The target was a response regulator receiver domain-containing protein from Lishizhenia, possibly a single domain of it: MQKVILIDDDHITHFIFENLLSDEGIDFKAYDSAQSFLNENKSVEDCILLMDVNMPVISGYQLWSILNENYDLSSTSVTIFTSDIRVKNEFSSLNSNVHFIEKHEVNLDTIKALQHGDR

The starting design was an 85-residue minibinder: MDEKNREEFKEFLLVLFRIYSSGVPAFVRFVRDPNGRLVIYVDFEGRTEKFEFEHPEDLFEIFLSKLQKNDPNFKIEVVELPEDQ

Predicted complex (target, then binder):
Amino acid sequence: MQKVILIDDDHITHFIFENLLSDEGIDFKAYDSAQSFLNENKSVEDCILLMDVNMPVISGYQLWSILNENYDLSSTSVTIFTSDIRVKNEFSSLNSNVHFIEKHEVNLDTIKALQHGDR
Amino acid sequence: MDEKNREEFKEFLLVLFRIYSSGVPAFVRFVRDPNGRLVIYVDFEGRTEKFEFEHPEDLFEIFLSKLQKNDPNFKIEVVELPEDQ
């Protein structure tokens, strides 16, 4: 079962995901900034990255660029979480290999799919 | 926590996530009785959502603490019902 990594500066989002995933036996880690993630993770393997776009200092756009250019993502899926529909349109036009979820559309089925790599 | 309470809690958390992500204020009312029932009412955008729990262990206290710490978007009311007898 893949490790789930959340990158989002909102600590309520951390609390929600911790409680949604804790009883599923999923290895879960949350970071409150792109910088803290990058400092602790010089590589990623066999994981699911969930990242927000609207983060201070290093945005999700900038983080995606860093990951895409400097990391081996062959065993790692990337999903963008955002409340901004303009972000979805921009990512859809530029990045066919990145999944997108609007925060207001999240439900139990969406969460379950993340932890199981839904087919 | 039993399966029904856990599913109810996850649904409650998802509603809070949507409210918090929207930036629109919501009213949350916690109603606890001495028999161990907890009912949470969430008033958001003219609708009321209701979540019922039988014997929620530390769930209420943990969650109330988290909301109060981050409460620019939530107006919180706590009601403790008296014992029937």
């Amino acid at each position: 079962m893949q490790k789930v990594i959340l990158i989002d500066d909102d600590h309520i989002t951390h609390f929600i995901f911790e409680n949604l995933l804790s009883d599923e036996g999923i290895d879960f880690k949350a970071y409150d900034s792109a910088q803290s993630f990058l400092n602790e993770n010089k590589s990623v393997e066999d994981c699911i990255l969930l990242m927000d776009v609207n983060m201070p200092v290093i945005s999700g756009y900038q983080l995606w660029s860093i990951l895409n250019e400097n990391y081996d993502l062959s065993s790692t899926s990337v999903t963008i979480f955002t409340s901004d529909i303009r972000v979805k349109n921009e990512f859809s036009s530029l990045n066919s290999n990145v999944h997108f979820i609007e925060k207001h559309e999240v439900n139990l089925d969406t969460i379950k799919a993340l932890q199981h790599g839904d087919r | 926590m039993d399966e029904k309470n856990r599913e109810e809690f996850k649904e409650f958390l998802l509603v809070l996530f949507r409210i918090y992500s929207s930036g629109v204020p919501a009213f949350v009312r916690f109603v606890r009785d001495p028999n161990g029932r907890l009912v949470i009412y969430v008033d958001f955008e003219g609708r009321t959502e209701k979540f019922e729990f039988e014997h929620p262990e530390d769930l209420f206290e943990i969650f109330l603490s988290k909301l109060q710490k981050n409460d620019p978007n939530f107006k919180i009311e706590v009601v403790e019902l008296p014992e029937d007898q």

The site combined a largely hydrophobic helical face of the target (I12, T13, F15, I16, F17, N19 and L20) with the stretch from K103 to L108, bordered by acidic D10, D23 and E24. The binder's first helix ran across this surface, and its second met target I12 and F15. All structures were predicted, and all effects came from comparing modelled interfaces rather than from measurement. Each candidate was built from and judged against the template, the best design so far. Substitutions always refer to the binder.

K10I, in the first helix, ranked worse. The lysine had rested against target L20 and formed salt bridges with D23 and E24. Isoleucine is shorter and uncharged, which may have mattered in this template, but the candidate could not be placed reliably on the target.

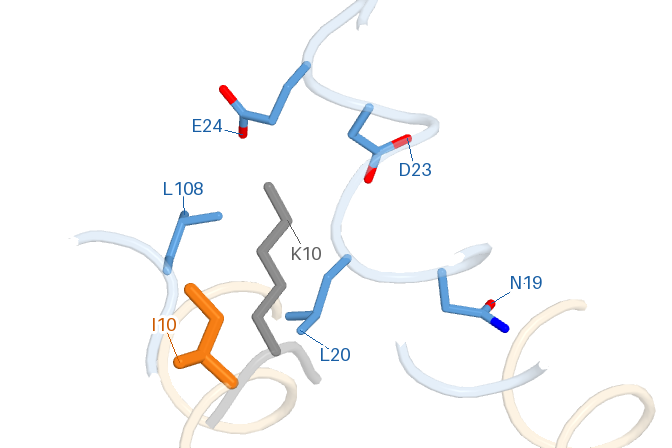
K10I is shown beside target L20, D23 and E24, with the old side chain gray, the new one orange and target residues blue. Each close-up shows one of several predicted models, with close polar atoms joined by dashes; the description keeps to bonds found in a majority of the models.

L13I/L14K/N70Q also ranked worse. Binder L13 had contacted target I16, N19 and L20, binder L14 had met L20, V106 and N107, and binder N70 had touched I12. The new arrangement was uncertain. A charge in the largely nonpolar surroundings of position 14 was a plausible cost, though it was not tested alone.

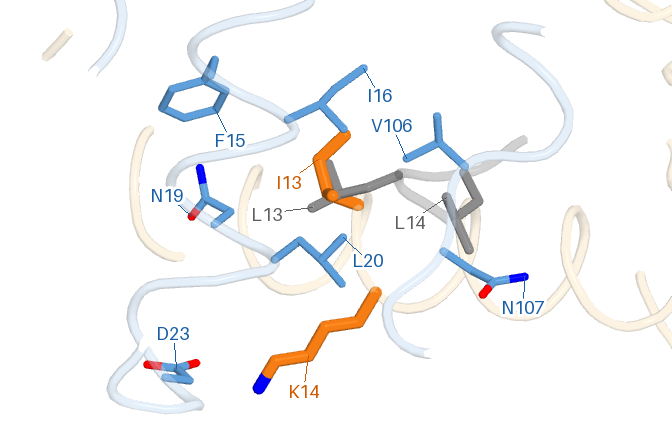
L13I and L14K are shown with target I16, N19, L20 and V106.

K10I/L13M/L14A ranked worse than the template and yielded no dependable complex. Besides repeating K10I, it altered both leucines that lay against target L20, and alanine would probably have covered less of that hydrophobic patch.

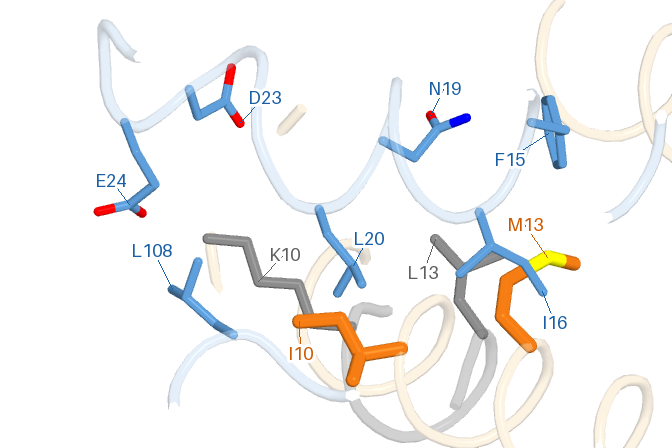
K10I and L13M appear near target I16, L20 and D23.

With K10R/E11S/N70H the ranking was again worse. Arginine preserved the charge facing target D23 and E24, binder E11 had made no lasting contact, and histidine replaced the asparagine beside target I12. Without a trustworthy pose, the cause remained unclear.

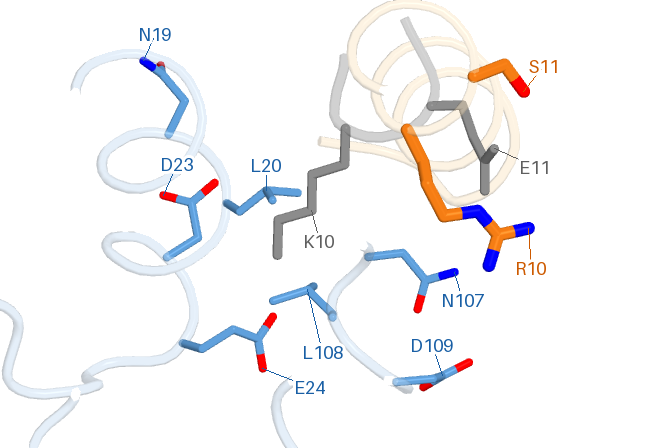
K10R and E11S are drawn with target D23, E24 and L108.

S21V ranked far better and became the template. The serine had touched target K103 and hydrogen-bonded through its backbone to S83. Valine gave up that bond but lay against both K103 and H104, suggesting that a small nonpolar group suited this spot. The gain came even though binder K10 lost its salt bridge to target E24.

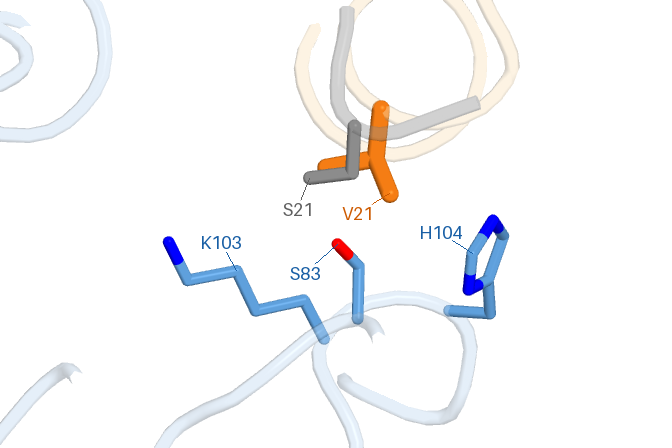
S21V is shown with target S83, K103 and H104.

K10R alone ranked far worse than this new template. The lysine had still contacted target L20 and paired with D23, whereas the arginine candidate found no reliable position. Since the charge was unchanged, the larger, flat guanidinium group may have fitted poorly.

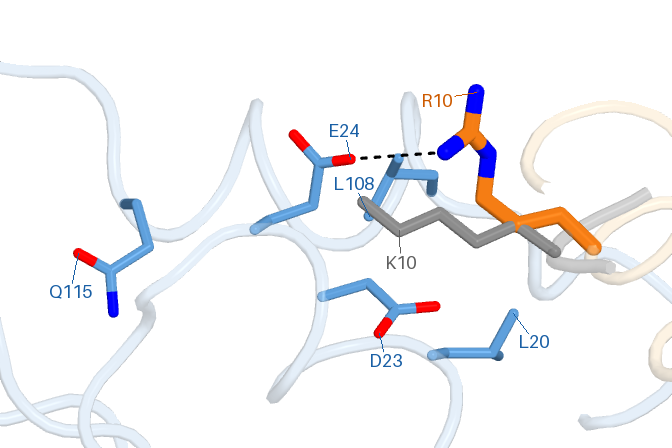
K10R appears beside target L20, D23 and L108.

R6L/R18N/S22Y likewise ranked far worse. It removed the arginine that formed a salt bridge with target D23 and changed binder R18 and S22, which had only grazed target H104. The resulting pose was too uncertain to suggest which change mattered.

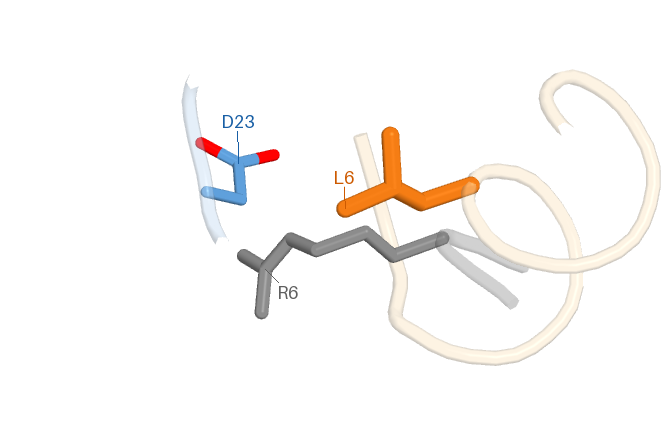
R6L is drawn with target D23.

F17Y/D33K/L67I ranked better and was carried forward. Binder F17 had sat among target T13, I16, F17, F81, K103 and V106. Tyrosine kept its ring in nearly the same pocket and added a hydrogen bond to T13. Positions 33, in a strand, and 67, in the second helix, had no persistent target contact before or after, so the tyrosine was the likeliest contributor, although it was not isolated.

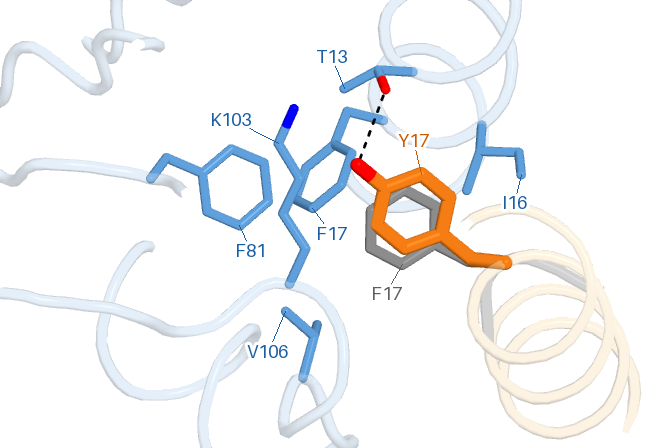
F17Y is shown among target T13, I16, F17, F81 and K103.

N5E/I67V/N70K ranked better in turn and replaced the template. Binder K70 retained the asparagine's contact with target I12 and added a salt bridge to D10, while binder V67 now reached I12. Position 5 stayed off the interface. Elsewhere, binder R18 settled against target H104 and binder L59 against target F15. Charge pairing and a closer fit of the second helix may both have helped.

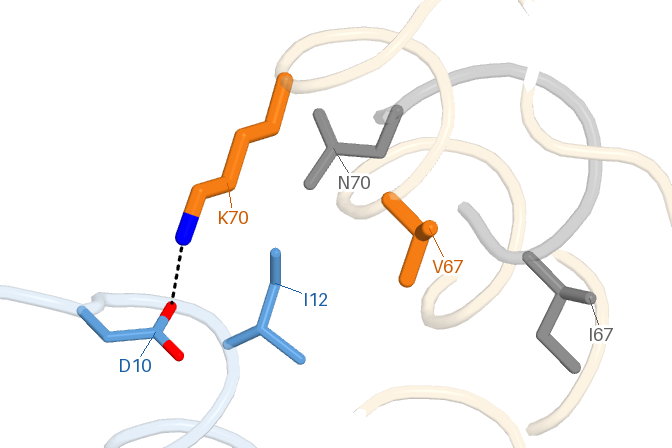
N70K and I67V appear with target D10 and I12, the old binder laid onto the new pose.

For R18H/Y20I/V67I the ranking was far worse. Histidine kept the arginine's hydrogen bond to the backbone of target V106 but lost its contact with H104. Binder I20 still touched target I12 but lacked the tyrosine's hydrogen bond and packing with D10. Position 67 stayed on target I12, so the losses at 18 and 20 seemed the more probable causes.

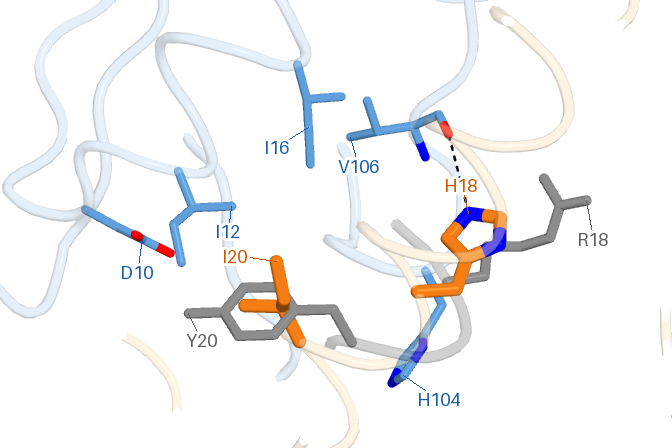
Y20I and R18H are drawn with target D10, I12, H104 and V106.

F9Y/Y17A/V21S ranked far worse, with no credible placement. It added a hydroxyl beside target N19, removed the ring from the pocket around target T13 and I16, and reversed S21V. The last two changes probably left important surface uncovered.

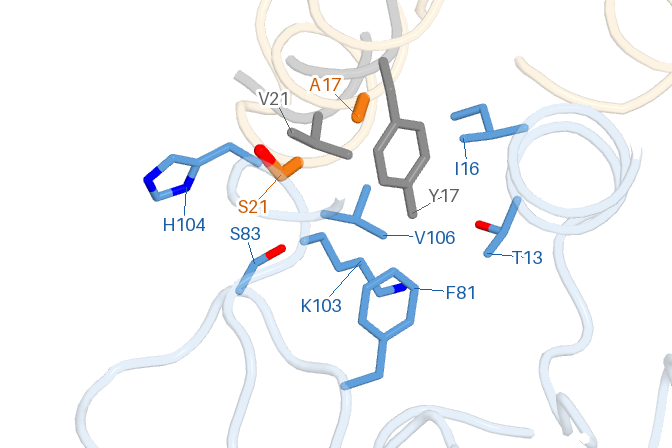
Y17A and V21S are shown near target T13, I16, K103 and H104.

L13F/Y17Q/K66R also ranked far worse, and its pose was unresolved. Glutamine can form hydrogen bonds but presumably could not fill the pocket as binder Y17 had. The larger side chains introduced beside target L20 (position 13) and F15 (position 66) may have shared the blame.

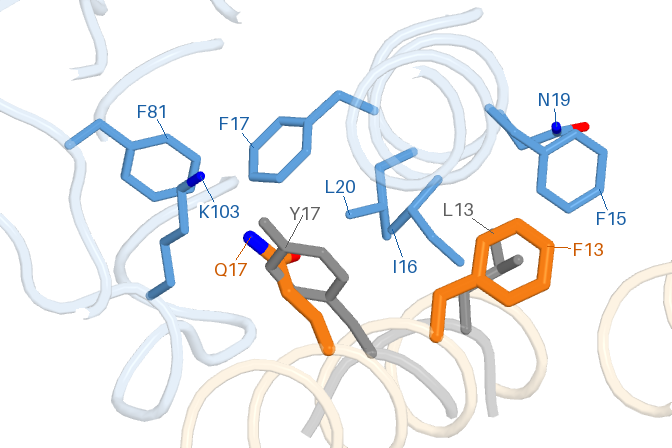
Y17Q and L13F appear with target I16, F17, N19 and L20, the candidate laid onto the template's pose.

D71A, in a binder loop, ranked far worse. Neither residue held a contact with the target, so direct interactions did not explain the result. Binder V67, L59 and K10 lost touch with target I12, F15 and L108, respectively, while binder R18 gained E105, hinting at an indirect shift in how the helices sat.

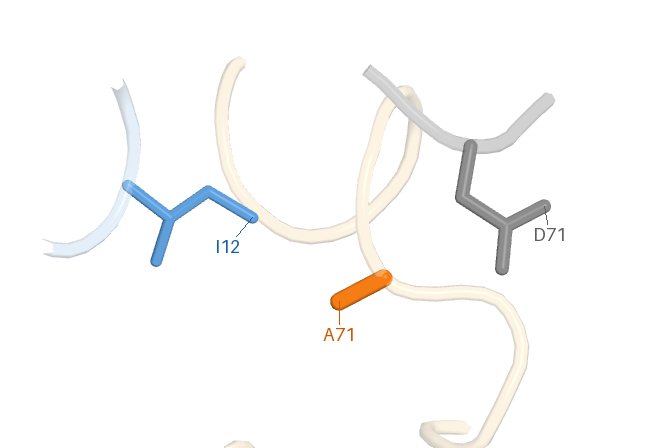
D71A is shown with target I12, the old binder laid onto the new pose.

K66L ranked worse. The lysine had lain against target F15, and leucine reached I12 and I16 as well. Neighbouring binder residues also gained contacts, but binder F9, L59 and F63 parted from target N19, F15 and I16, respectively. The extra local packing apparently came at the expense of the wider fit.

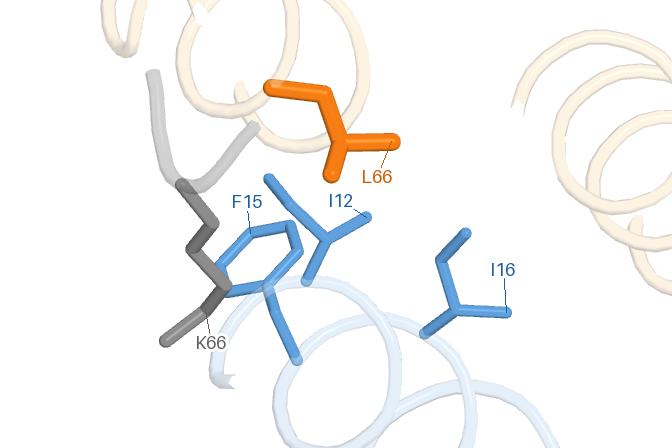
K66L is drawn with target I12, F15 and I16, the old binder laid onto the new pose.

The candidate Y20F/V21L/K70R ranked far worse. Phenylalanine stayed against target D10 and I12 but had no hydroxyl to bond with D10. Leucine kept the valine's partners, and arginine kept the salt bridge while leaving target I12. Binder Y17 also lost contact with target F17. The missing hydrogen bond, shared with the Y20I candidate, was a plausible cause, as was the added bulk.

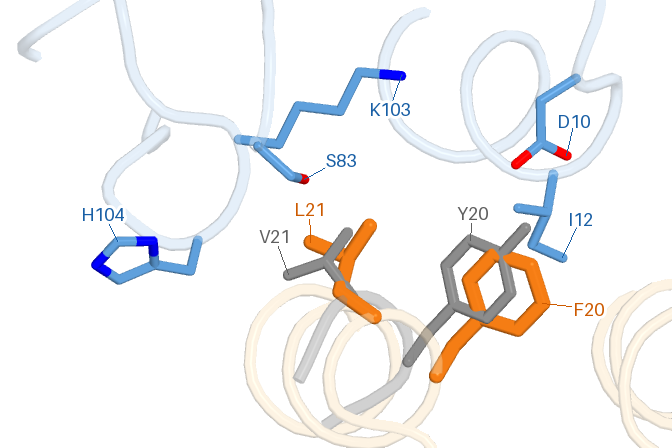
Y20F and V21L appear beside target D10, I12, K103 and H104.

L38A/E49L/P56A ranked about level with the template and was not adopted. These positions, in the binder's strands and second helix, had no sustained contact with the target in either form, consistent with the unchanged ranking.

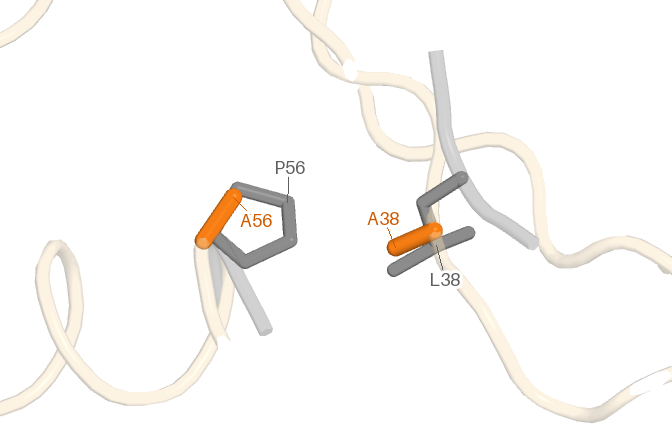
L38A and P56A are shown, with no target residue close enough to be drawn.

E7L/K10V/E11Q left the ranking essentially unchanged, and the template was kept. Binder L7 leaned on target L108, which the glutamate had only brushed, while positions 10 and 11 largely withdrew from it. Valine still met target L20, and binder R18 lost its hold on target H104 and V106. The leucine may have compensated; in this setting neither the lysine nor those arginine contacts appeared indispensable.

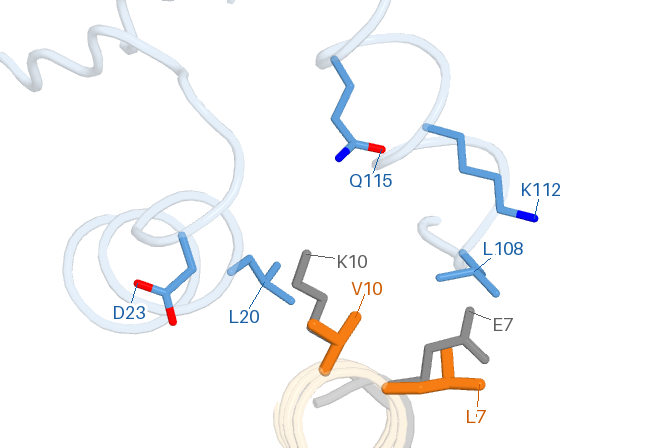
K10V and E7L are drawn with target L20, D23, L108 and K112.

The best design overall carried N5E/F17Y/S21V/D33K/L67V/N70K and ranked far better than the start, with a confidently predicted interface: MDEKEREEFKEFLLVLYRIYVSGVPAFVRFVRKPNGRLVIYVDFEGRTEKFEFEHPEDLFEIFLSKVQKKDPNFKIEVVELPEDQ

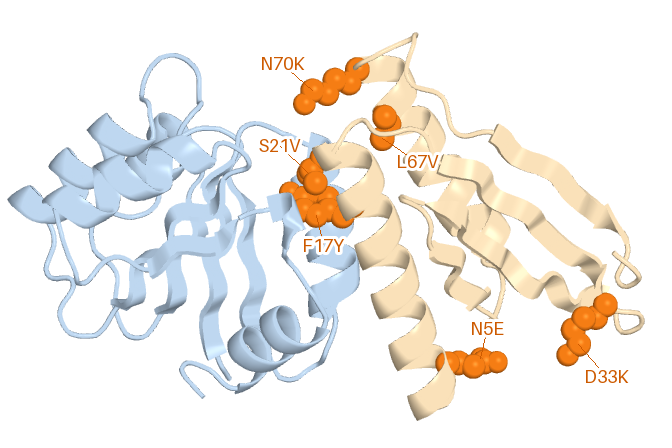
The final complex is shown with the target pale blue, the binder pale orange and side chains that differ from the start as orange spheres.

For this target, the predictions favored a first helix with an aromatic residue at binder position 17, preferably a tyrosine bonding to target T13, and a compact valine at 21 against target K103 and H104, the only gain traced to a single substitution. They also favored keeping binder Y20, with its hydroxyl on target D10, and binder L13 and L14 over target L20. On the second helix, the preferred combination placed binder V67 and K70 against target I12, paired that lysine with D10, and covered target F15 with binder L59, I62 and K66.

The predictions disfavored arginine at binder position 10, leucine at 66 and alanine in place of D71, each tested alone. Combinations that removed the ring at 17, the hydroxyl at 20 or the leucine at 14 also ranked worse. Conserving a charge or adding local contacts did not ensure better predicted binding, and a position outside the interface was not always free to change.